The starting design is an antibody Fv that sits across a loop and a neighbouring helix of its target, a bacterial DUF6876 domain-containing protein. All structures and binding effects described here are computed predictions, and none has been measured.

Target sequence: MCDNNQRRQEIEANLSQFCGSTTFYRHPLFRGFLYTEGVQYLAEAAEAYWLIDCILSHQINPKVKNNPDLQEFQLWQLVVSEDQTAVLTCLRDTDDPVLSQEIGYTDFCLPEISFYLCNKTLMLKSEY

Starting design: VH: QVQLQQSGPRLVRPSQTLSLTCAISGDSITIIISSWNWIRQSPSRGLEWLGYTSYDGSWRNDYAVSVKSRITVNPDTSRNQFTLQLNSVTPEDTALYYCARLNQDAGLDYWGQGTLVTVSS VL: QSALTQPASVSGSPGQSITISCTGTSSDIGGRATVSWYQQHPDKAPKVLLYYLNYRASGVSSRFSGSKSGNTASLTISGLQAEDQADYHCSSSNRNSYFVFGGGTKLTVL

Predicted starting complex, target first:
């Protein structure tokens, strides 16, 4: 009988425990990429494997693929609006967006989440 | 020049095991960015993914729920090939069977020639 | 039957644009970036046209484009040509399956 507020609170409480990873998961479609224990937890708990898929599907976009800085490090941010629309953004740096994807509807339960993609491994910022 | 060459019997009796082989040339079955898939096609169901095998230091398999209790996909690294075994077949398993490579940068980009397997008495 | 729903057939005249729909749920279309489209001519294996919604495979004409709205993905073919007459299949992935396919759409060019 959890609602989104209870689910959000549980996820937020658990995310702080991910400060590194000893197990890495290979993405079944984008097999050159791994993700951490923290990302796997988030994807399961928030029903957000779609978000991992979205991030990794953009790696072949010329704006990403042909940018050498982005091959070493990418910041990914999802921001969810109150109307359940969202924007997923790839940044080279906090103020340097490279690519945005508008999402017309999501029931993702956090108002925002960020990831680093480093050396083909997707991780939570706390796991960096 | 990746090529997938299929072989195996085209007629199988009900309750028996369907076995097909897909030989790979121009690529290695152990390449991490690819997985090796079986897909079938029938007029009533269209294309239906059955399962895959892939390698990243160990072999991993996954299978479609509809066939999971009856299917095995086996790699053979020494021959650079992989096989499909589908147990306890019925006439509903009659279909055109394909093997295919999934590449992360191109989708299902190479397909075998197809093998029409008929399951009947 | 199929996890994803496509119309059984679509027709158009040379030079027209047509759209083939592929409808699923939030778990396979609405919330996924893995929608792909395959073209299949008679007696041939499928050929990938678009992968991950709208990235065109090498050698595929810019007349082919993909889009998604809600739980429905669409393949649009502009400037229809006779050689476009074929079957078209959509696919995606979901939490539990590497691929789910639509039932296929036969395109007839009149």
């Amino acid at each position: 009988m959890c609602d989104n507020n209870q689910r959000r609170q549980e996820i937020e409480a658990n995310l702080s425990q991910f400060c590194g990873s000893t197990t890495f998961y290979r993405h079944p479609l984008f097999r050159g990429f791994l993700y951490t224990e923290g990302v796997q937890y988030l994807a399961e708990a928030a029903e957000a494997y779609w978000l991992i898929d979205c991030i990794l599907s953009h790696q072949i976009n010329p704006k990403v693929k042909n940018n050498p800085d982005l091959q070493e490090f990418q910041l990914w941010q999802l921001v969810v609006s109150e109307d359940q629309t969202a924007v997923l953004t790839c940044l080279r740096d906090t103020d340097d967006p490279v690519l945005s994807q508008e999402i017309g509807y999501t029931d993702f339960c956090l108002p925002e989440i960020s990831f680093y993609l480093c050396n083909k491994t997707l991780m939570l910022k706390s796991e960096y | 020049q990746v090529q997938l060459q299929q072989s195996g019997p085209r007629l199988v009796r009900p309750s028996q095991t369907l076995s097909l082989t897909c030989a790979i040339s121009g690529d290695s079955i152990t390449i991490i960015i690819s997985s090796w898939n079986w897909i079938r096609q029938s007029p009533s169901r269209g294309l239906e993914w059955l399962g895959y095998t892939s390698y990243d230091g160990s072999w991993r398999n996954d299978y479609a729920v509809s066939v999971k209790s009856r299917i095995t996909v086996n790699p053979d690294t020494s021959r650079n090939q992989f096989t499909l075994q589908l147990n306890s077949v019925t006439p509903e398993d009659t279909a055109l069977y394909y093997c295919a490579r999934l590449n992360q940068d191109a989708g299902l980009d190479y397909w075998g020639q197809g093998t029409l397997v008929t399951v009947s008495s | 039957q199929s996890a994803l729903t496509q119309p059984a057939s679509v027709s158009g005249s040379p030079g027209q644009s047509i759209t083939i729909s592929c409808t699923g749920t939030s778990s396979d279309i609405g919330g996924r970036a893995t929608v792909s489209w395959y073209q299949q001519h008679p007696d041939k294996a499928p050929k990938v046209l678009l992968y991950y919604l709208n990235y065109r495979a090498s050698g595929v004409s810019s007349r082919f484009s993909g889009s998604k709205s809600g739980n429905t993905a669409s393949l649009t073919i502009s400037g229809l040509q006779a050689e476009d007459q074929a079957d078209y299949h959509c696919s995606s992935s979901n939490r539990n399956s590497y691929f789910v396919f639509g039932g296929g759409t036969k395109l007839t060019v009149l």

Numbering is sequential along each chain and follows no antibody scheme. Binder residues are marked VH or VL.

The target loop from Arg26 to Phe33 lies at the centre of the site. VH Ile32, Ser54 and Gln104 hydrogen-bond to its Arg31, and VH Asp56 forms a salt bridge with its Arg26. The VL chain meets the hydrophobic target residues Pro28, Leu29 and Phe30, the helix around Asp53, and Ile60 and Asn61 beyond it.

## Round 1: VH 102 and VL 32

Two edits come together: VH leucine 102 to asparagine in CDR-H3, and VL arginine 32 to asparagine in CDR-L1. The leucine rests against target Leu29, and the arginine forms a salt bridge with target Asp53.

The variant is expected to be a much stronger binder and becomes the current lead. VH Asn102 only grazes Leu29, and VL Asn32 has no lasting contact. Elsewhere, VH Tyr55 gains a backbone hydrogen bond to target Arg31, VL Tyr52 reaches target Ile60, and VL Thr34 leaves Asp53. The Fv may settle differently, but the contacts do not readily explain so large a gain, and neither edit can be credited alone.

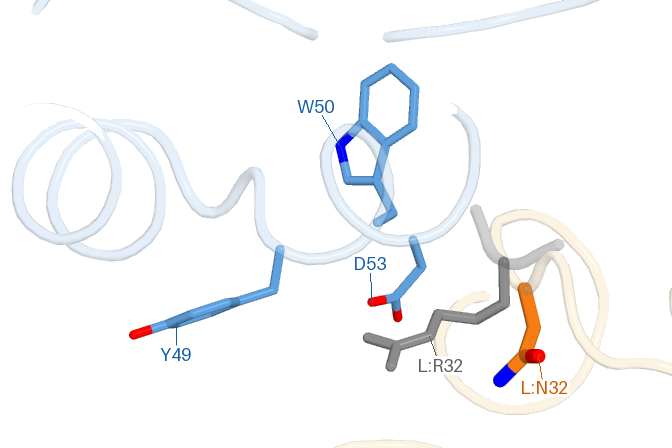
VL arginine 32 to asparagine, with the old side chain gray, the new one orange, and target Tyr49, Trp50 and Asp53 blue. Dashes in these pictures mark polar contacts in a single prediction; a bond that most other predictions lack is treated as absent in the text.

## Round 2: VH 104 and VL 98

This round changes VH glutamine 104 to aspartate in CDR-H3 and VL tyrosine 98 to proline in CDR-L3. The glutamine lies against target Phe30 and hydrogen-bonds to the backbone of Arg31 and Gly32, while the tyrosine covers target Pro28 and Leu29.

A much weaker binder is expected, so neither edit is kept. VH Asp104 touches Phe30 and Arg31 but bonds only to Gly32, and VL Pro98 scarcely reaches Leu29. The shorter polar side chain and the missing aromatic ring could both contribute, outweighing contacts gained elsewhere.

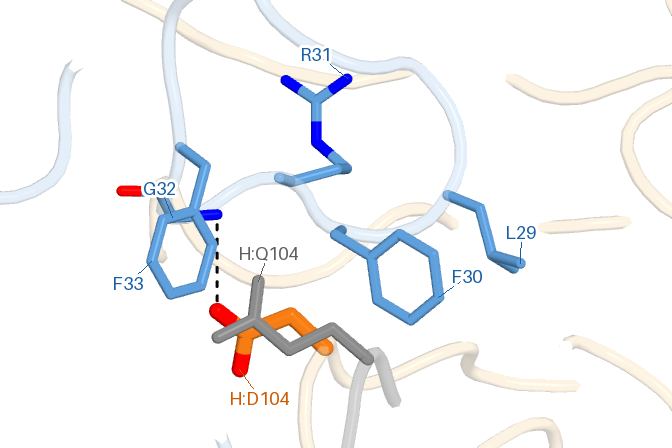
VH glutamine 104 to aspartate, beside target Leu29 through Phe33.

## Round 3: VL 33

The edit is VL alanine 33 to serine, in CDR-L1, where the alanine sits against Asp53 and Cys54 of the target helix.

Expected binding is about the same, and the current lead keeps alanine. The serine makes faint contact with target Asp53, Cys54 and Ser57, and its hydroxyl seems to add nothing useful.

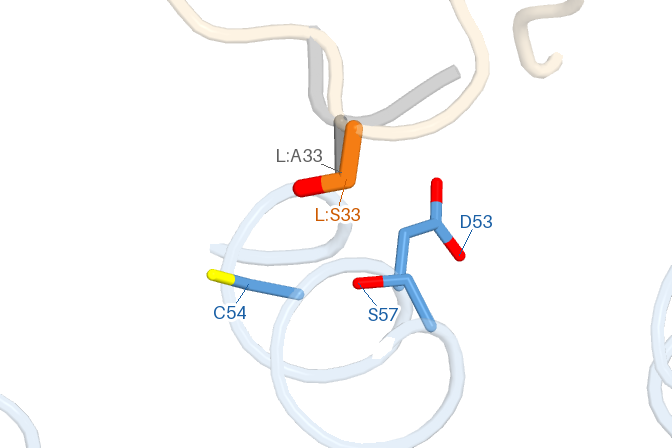
VL alanine 33 to serine, with target Asp53, Cys54 and Ser57.

## Round 4: VL 95

In CDR-L3, the edit of VL arginine 95 to glutamine replaces a side chain that touches target Pro28 and Tyr49.

The variant is expected to be neither a stronger nor a weaker binder and is set aside. Glutamine retains those contacts and adds hydrogen bonds to target His27 and Asp53. New polar bonds may only repay the cost of removing water from the groups that form them.

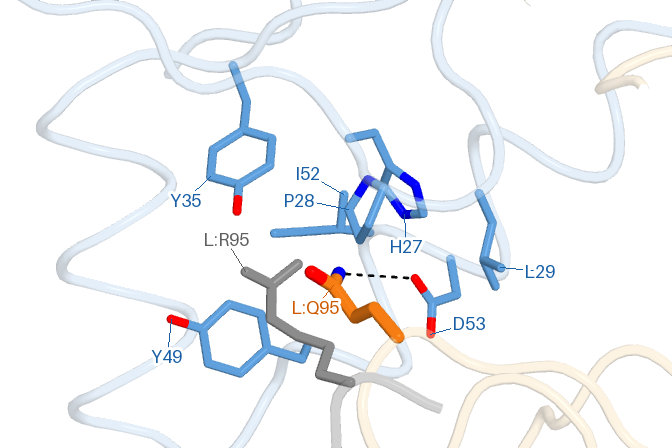
VL arginine 95 to glutamine, among target residues including His27, Pro28, Tyr49 and Asp53.

## Round 5: VH 54

Here the edit is VH serine 54 to histidine, in CDR-H2. The serine lies against target Arg31 and hydrogen-bonds to it.

This design is expected to be a far weaker binder, and the current lead stands. Histidine makes the same kinds of contact, but VH Ile32 and Tyr55 lose their backbone hydrogen bonds to Arg31. The bulky ring probably displaces the arginine from those partners.

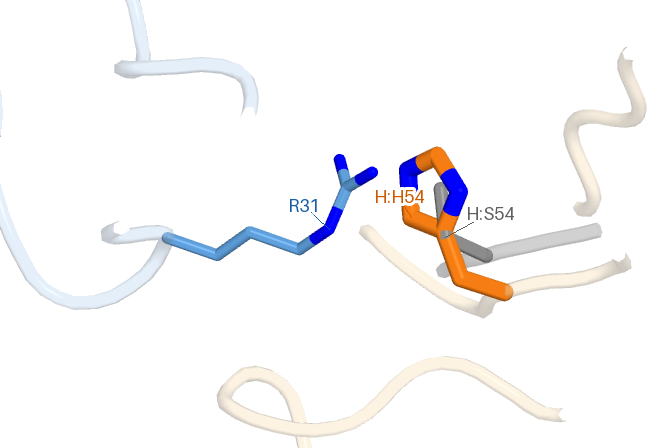
VH serine 54 to histidine, next to target Arg31.

## Round 6: VL 93

The edit of VL serine 93 to tyrosine falls in CDR-L3, where the serine touches target Leu29.

Expected to be a stronger binder, this variant becomes the current lead. The tyrosine spans target His27, Leu29 and Asp53, and VL Phe99 also comes against Leu29. The ring plausibly fills space between the target's loop and helix that serine leaves open.

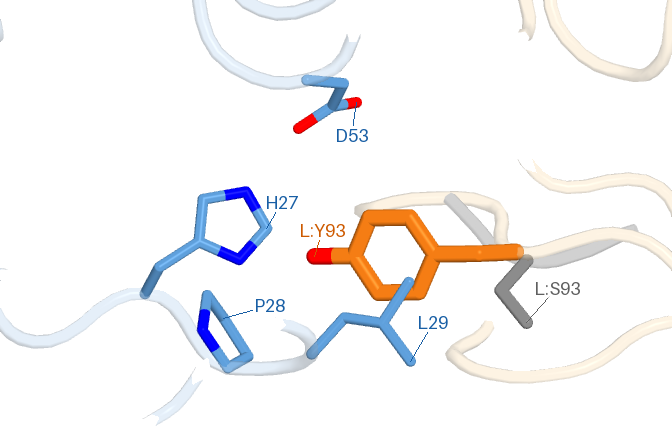
VL serine 93 to tyrosine, with target His27, Pro28, Leu29 and Asp53.

## Round 7: VH 54 and VL 93

VH serine 54 to arginine is paired with VL tyrosine 93 to aspartate. The serine hydrogen-bonds to target Arg31, and the tyrosine contacts target His27, Leu29 and Asp53.

The pair is expected to give a much weaker binder and is dropped. The variant cannot be placed reliably on the target, so its contacts are unknown. Repulsion is a possible cause at either site, since the earlier arrangement would put arginine beside Arg31 and aspartate beside Asp53.

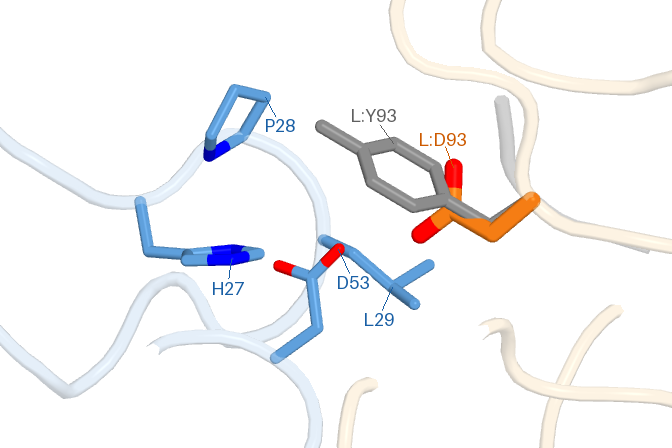
VL tyrosine 93 to aspartate, overlaid on the earlier design's pose, with target His27, Pro28, Leu29 and Asp53.

## Round 8: VH 32

This round takes VH isoleucine 32 to serine, in CDR-H1. The isoleucine leans on target Arg26, and its backbone hydrogen-bonds to target Arg31.

The expectation is a weaker binder, so isoleucine stays. Serine preserves the backbone bond but loses Arg26, while VH Tyr55 releases Arg31 and VL Thr34 leaves target Leu29. The branched hydrophobic side chain may help hold the surrounding loops in position.

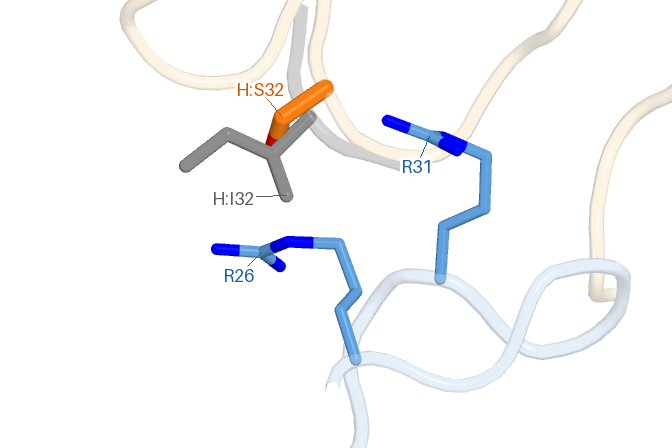
VH isoleucine 32 to serine, near target Arg26 and Arg31.

## Round 9: VH 104

The edit is VH glutamine 104 to isoleucine. The glutamine contacts target Phe30 and bonds to the backbone of Arg31 and Gly32.

The variant is expected to be a weaker binder and is not carried forward. Isoleucine lies against target Phe30, Gly32 and Phe33, but its side chain cannot form hydrogen bonds. Extra nonpolar contact apparently fails to replace an amide matched to the target's backbone.

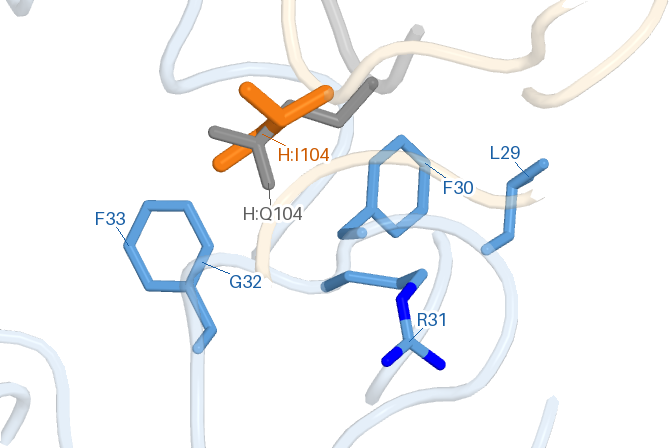
VH glutamine 104 to isoleucine, along target Leu29 through Phe33.

## Round 10: VH 55

In CDR-H2, VH tyrosine 55 to phenylalanine removes the hydroxyl from a residue whose backbone bonds to target Arg31.

An equally strong binder, more or less, is expected, and the current lead retains tyrosine. Phenylalanine makes the same backbone bond, which suggests that the hydroxyl matters little.

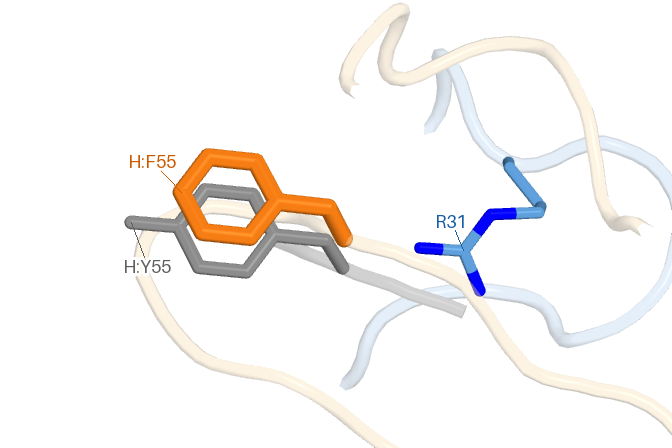
VH tyrosine 55 to phenylalanine, with target Arg31.

## Round 11: VH 104 and VL 93

The edits are VH glutamine 104 to phenylalanine and VL tyrosine 93 to valine. The glutamine holds the target loop from Phe30 to Gly32, and the tyrosine meets target His27, Leu29 and Asp53.

Together they are expected to make a far weaker binder, and both are discarded. No dependable bound arrangement emerges. Losing the amide's hydrogen bonds and the tyrosine's reach may each matter, though their shares cannot be separated.

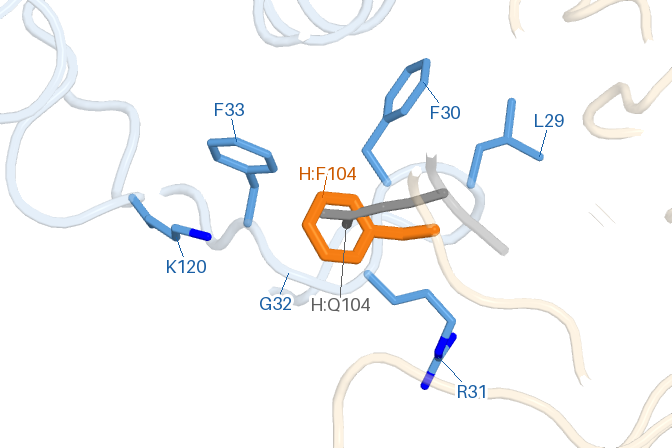
VH glutamine 104 to phenylalanine, with target Leu29 through Phe33 and Lys120.

## Round 12: VL 93

A single edit, VL tyrosine 93 to glutamate, replaces the ring lying against target His27, Leu29 and Asp53.

The result is expected to be a much weaker binder, leaving the current lead in place. Glutamate touches only Leu29. VL Arg95 gains a salt bridge with Asp53, but VH Tyr55 and VL Tyr98 lose hydrogen bonds to the target loop. Loss of the ring is the likely cause, perhaps compounded by negative charge near Asp53.

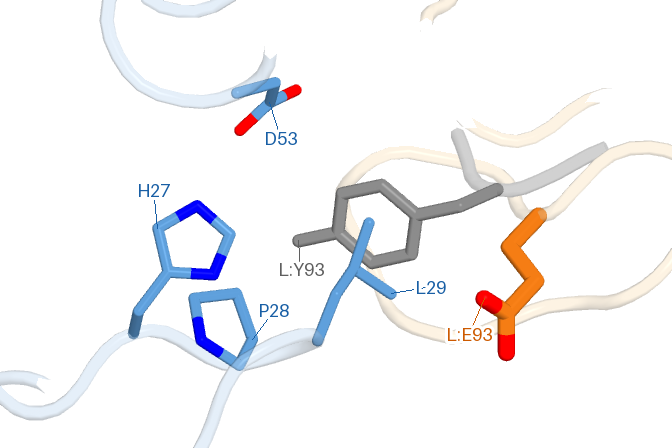
VL tyrosine 93 to glutamate, beside target His27, Pro28, Leu29 and Asp53.

## Round 13: VH 32 and VH 104

This round combines VH isoleucine 32 to glutamate with VH glutamine 104 to isoleucine. The outgoing isoleucine contacts target Arg26 and Arg31, and the glutamine engages target Phe30 through Gly32.

A far weaker binder is expected, and neither edit is retained. Its position on the target is too uncertain to assign contacts. VH Ile104 is already unfavourable alone in round 9, and the larger drop suggests that the glutamate adds to the damage.

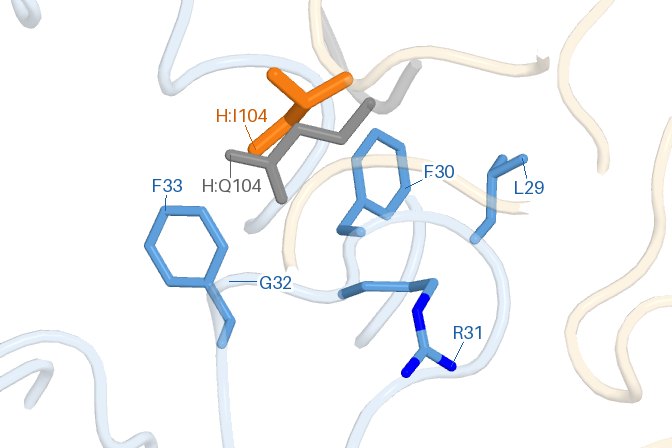
VH glutamine 104 to isoleucine, superimposed on the earlier design's pose, with target Leu29 through Phe33.

## Round 14: VH 54

The edit of VH serine 54 to alanine removes the hydroxyl from a side chain that touches and hydrogen-bonds to target Arg31.

This variant is expected to be a stronger binder and takes over as the current lead. Alanine stays against Arg31 without the hydrogen bond. Given the histidine result, small size seems to matter more than polarity here, probably because it leaves Arg31 room to reach nearby VH backbone groups.

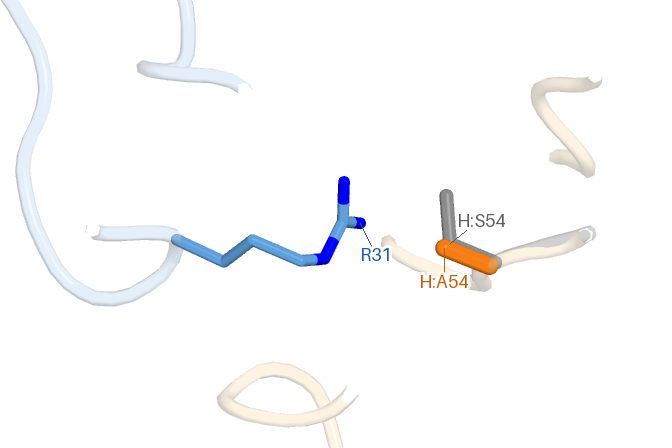
VH serine 54 to alanine, beside target Arg31.

## Round 15: VH 52 and VL 95

VH tyrosine 52 to glutamate, in CDR-H2, accompanies VL arginine 95 to tyrosine. The VH tyrosine just brushes target Pro28, and the arginine rests on target Tyr49.

The combination is expected to be a much weaker binder, so the current lead holds. VH Glu52 finds no stable partner on the target, while VL Tyr95 contacts Pro28 and Tyr49 and hydrogen-bonds to target His27 and Asp53. VL Tyr93 shifts from His27 and Asp53 toward Pro28, and VH Arg60 comes close to the similarly charged target Arg31. Either disturbance could be costly, and neither edit is tested alone.

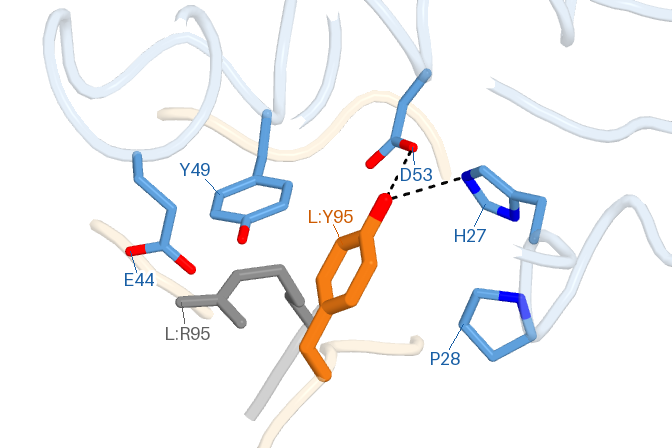
VL arginine 95 to tyrosine, with target His27, Pro28, Glu44, Tyr49 and Asp53.

## Round 16: VL 93

The edit is VL tyrosine 93 to isoleucine, at the position that spans target His27, Leu29 and Asp53.

Isoleucine is expected to give a far weaker binder and is not adopted. Like serine and glutamate, it reaches only Leu29. Hydrophobicity alone appears insufficient without the length and flat face of the tyrosine.

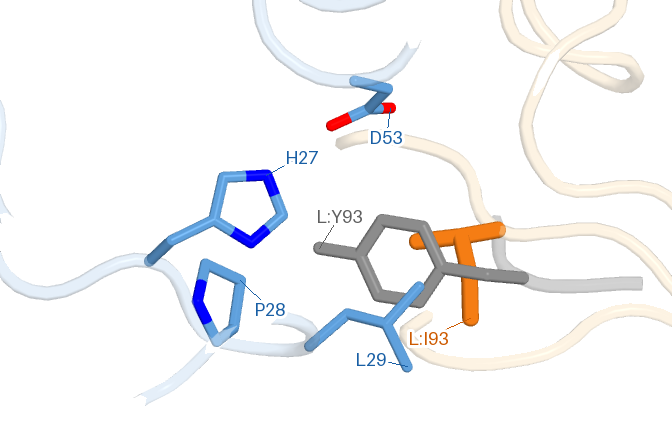
VL tyrosine 93 to isoleucine, near target His27, Pro28, Leu29 and Asp53.

## Round 17: VH 32

This round changes VH isoleucine 32 to tryptophan. In the current lead, the isoleucine's contact is its backbone hydrogen bond to target Arg31.

The variant is expected to be a weaker binder, and isoleucine is retained. The backbone bond persists, VH Asp56 gains a salt bridge with Arg31, and VL Tyr52 and Tyr55 reach target Ser57 and His58, respectively. These contacts do not explain the decline, though the large ring may fit CDR-H1 poorly.

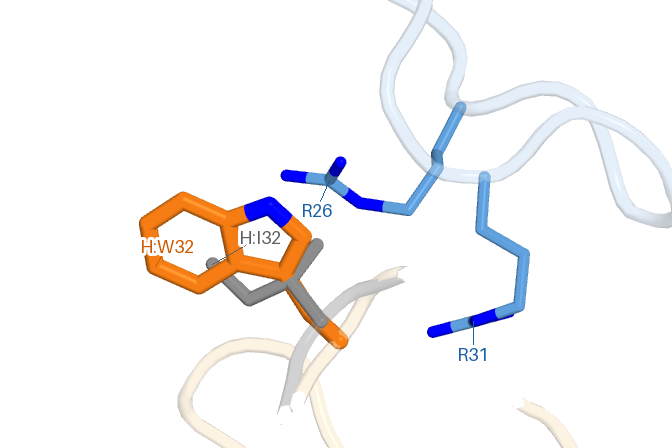
VH isoleucine 32 to tryptophan, with target Arg26 and Arg31.

## The resulting design

The best design overall is the one from round 14. It carries VH serine 54 to alanine, VH leucine 102 to asparagine, VL arginine 32 to asparagine and VL serine 93 to tyrosine. It is expected to be a much stronger binder than the start, and its interface is modelled with confidence.

Final design: VH: QVQLQQSGPRLVRPSQTLSLTCAISGDSITIIISSWNWIRQSPSRGLEWLGYTAYDGSWRNDYAVSVKSRITVNPDTSRNQFTLQLNSVTPEDTALYYCARNNQDAGLDYWGQGTLVTVSS VL: QSALTQPASVSGSPGQSITISCTGTSSDIGGNATVSWYQQHPDKAPKVLLYYLNYRASGVSSRFSGSKSGNTASLTISGLQAEDQADYHCSSYNRNSYFVFGGGTKLTVL

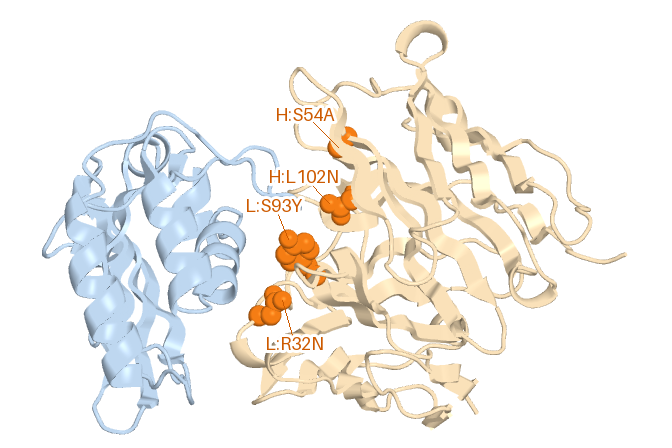
The whole final complex, with the target pale blue, the binder pale orange, and side chains that differ from the start as orange spheres.

The predictions favour a binder shaped closely around the target loop from Arg26 to Phe33. Near target Arg31, that means a small side chain at VH 54, preferably alanine, isoleucine at VH 32, and backbone hydrogen bonds from VH 32 and 55. Glutamine at VH 104 supplies an amide for the loop's backbone, and VH Asp56 pairs with target Arg26.

On the VL side, they favour tyrosine at 93 to bridge target His27, Leu29 and Asp53, with other aromatic residues covering target Pro28, Phe30 and Ile60. The asparagines at VH 102 and VL 32 are supported only as a pair, while VL 33, VL 95 and VH 55 tolerate the single edits tried. The changes to avoid are bulk at VH 54, a much smaller or larger residue at VH 32, loss of the amide at VH 104, and an acidic or aliphatic replacement for VL Tyr93.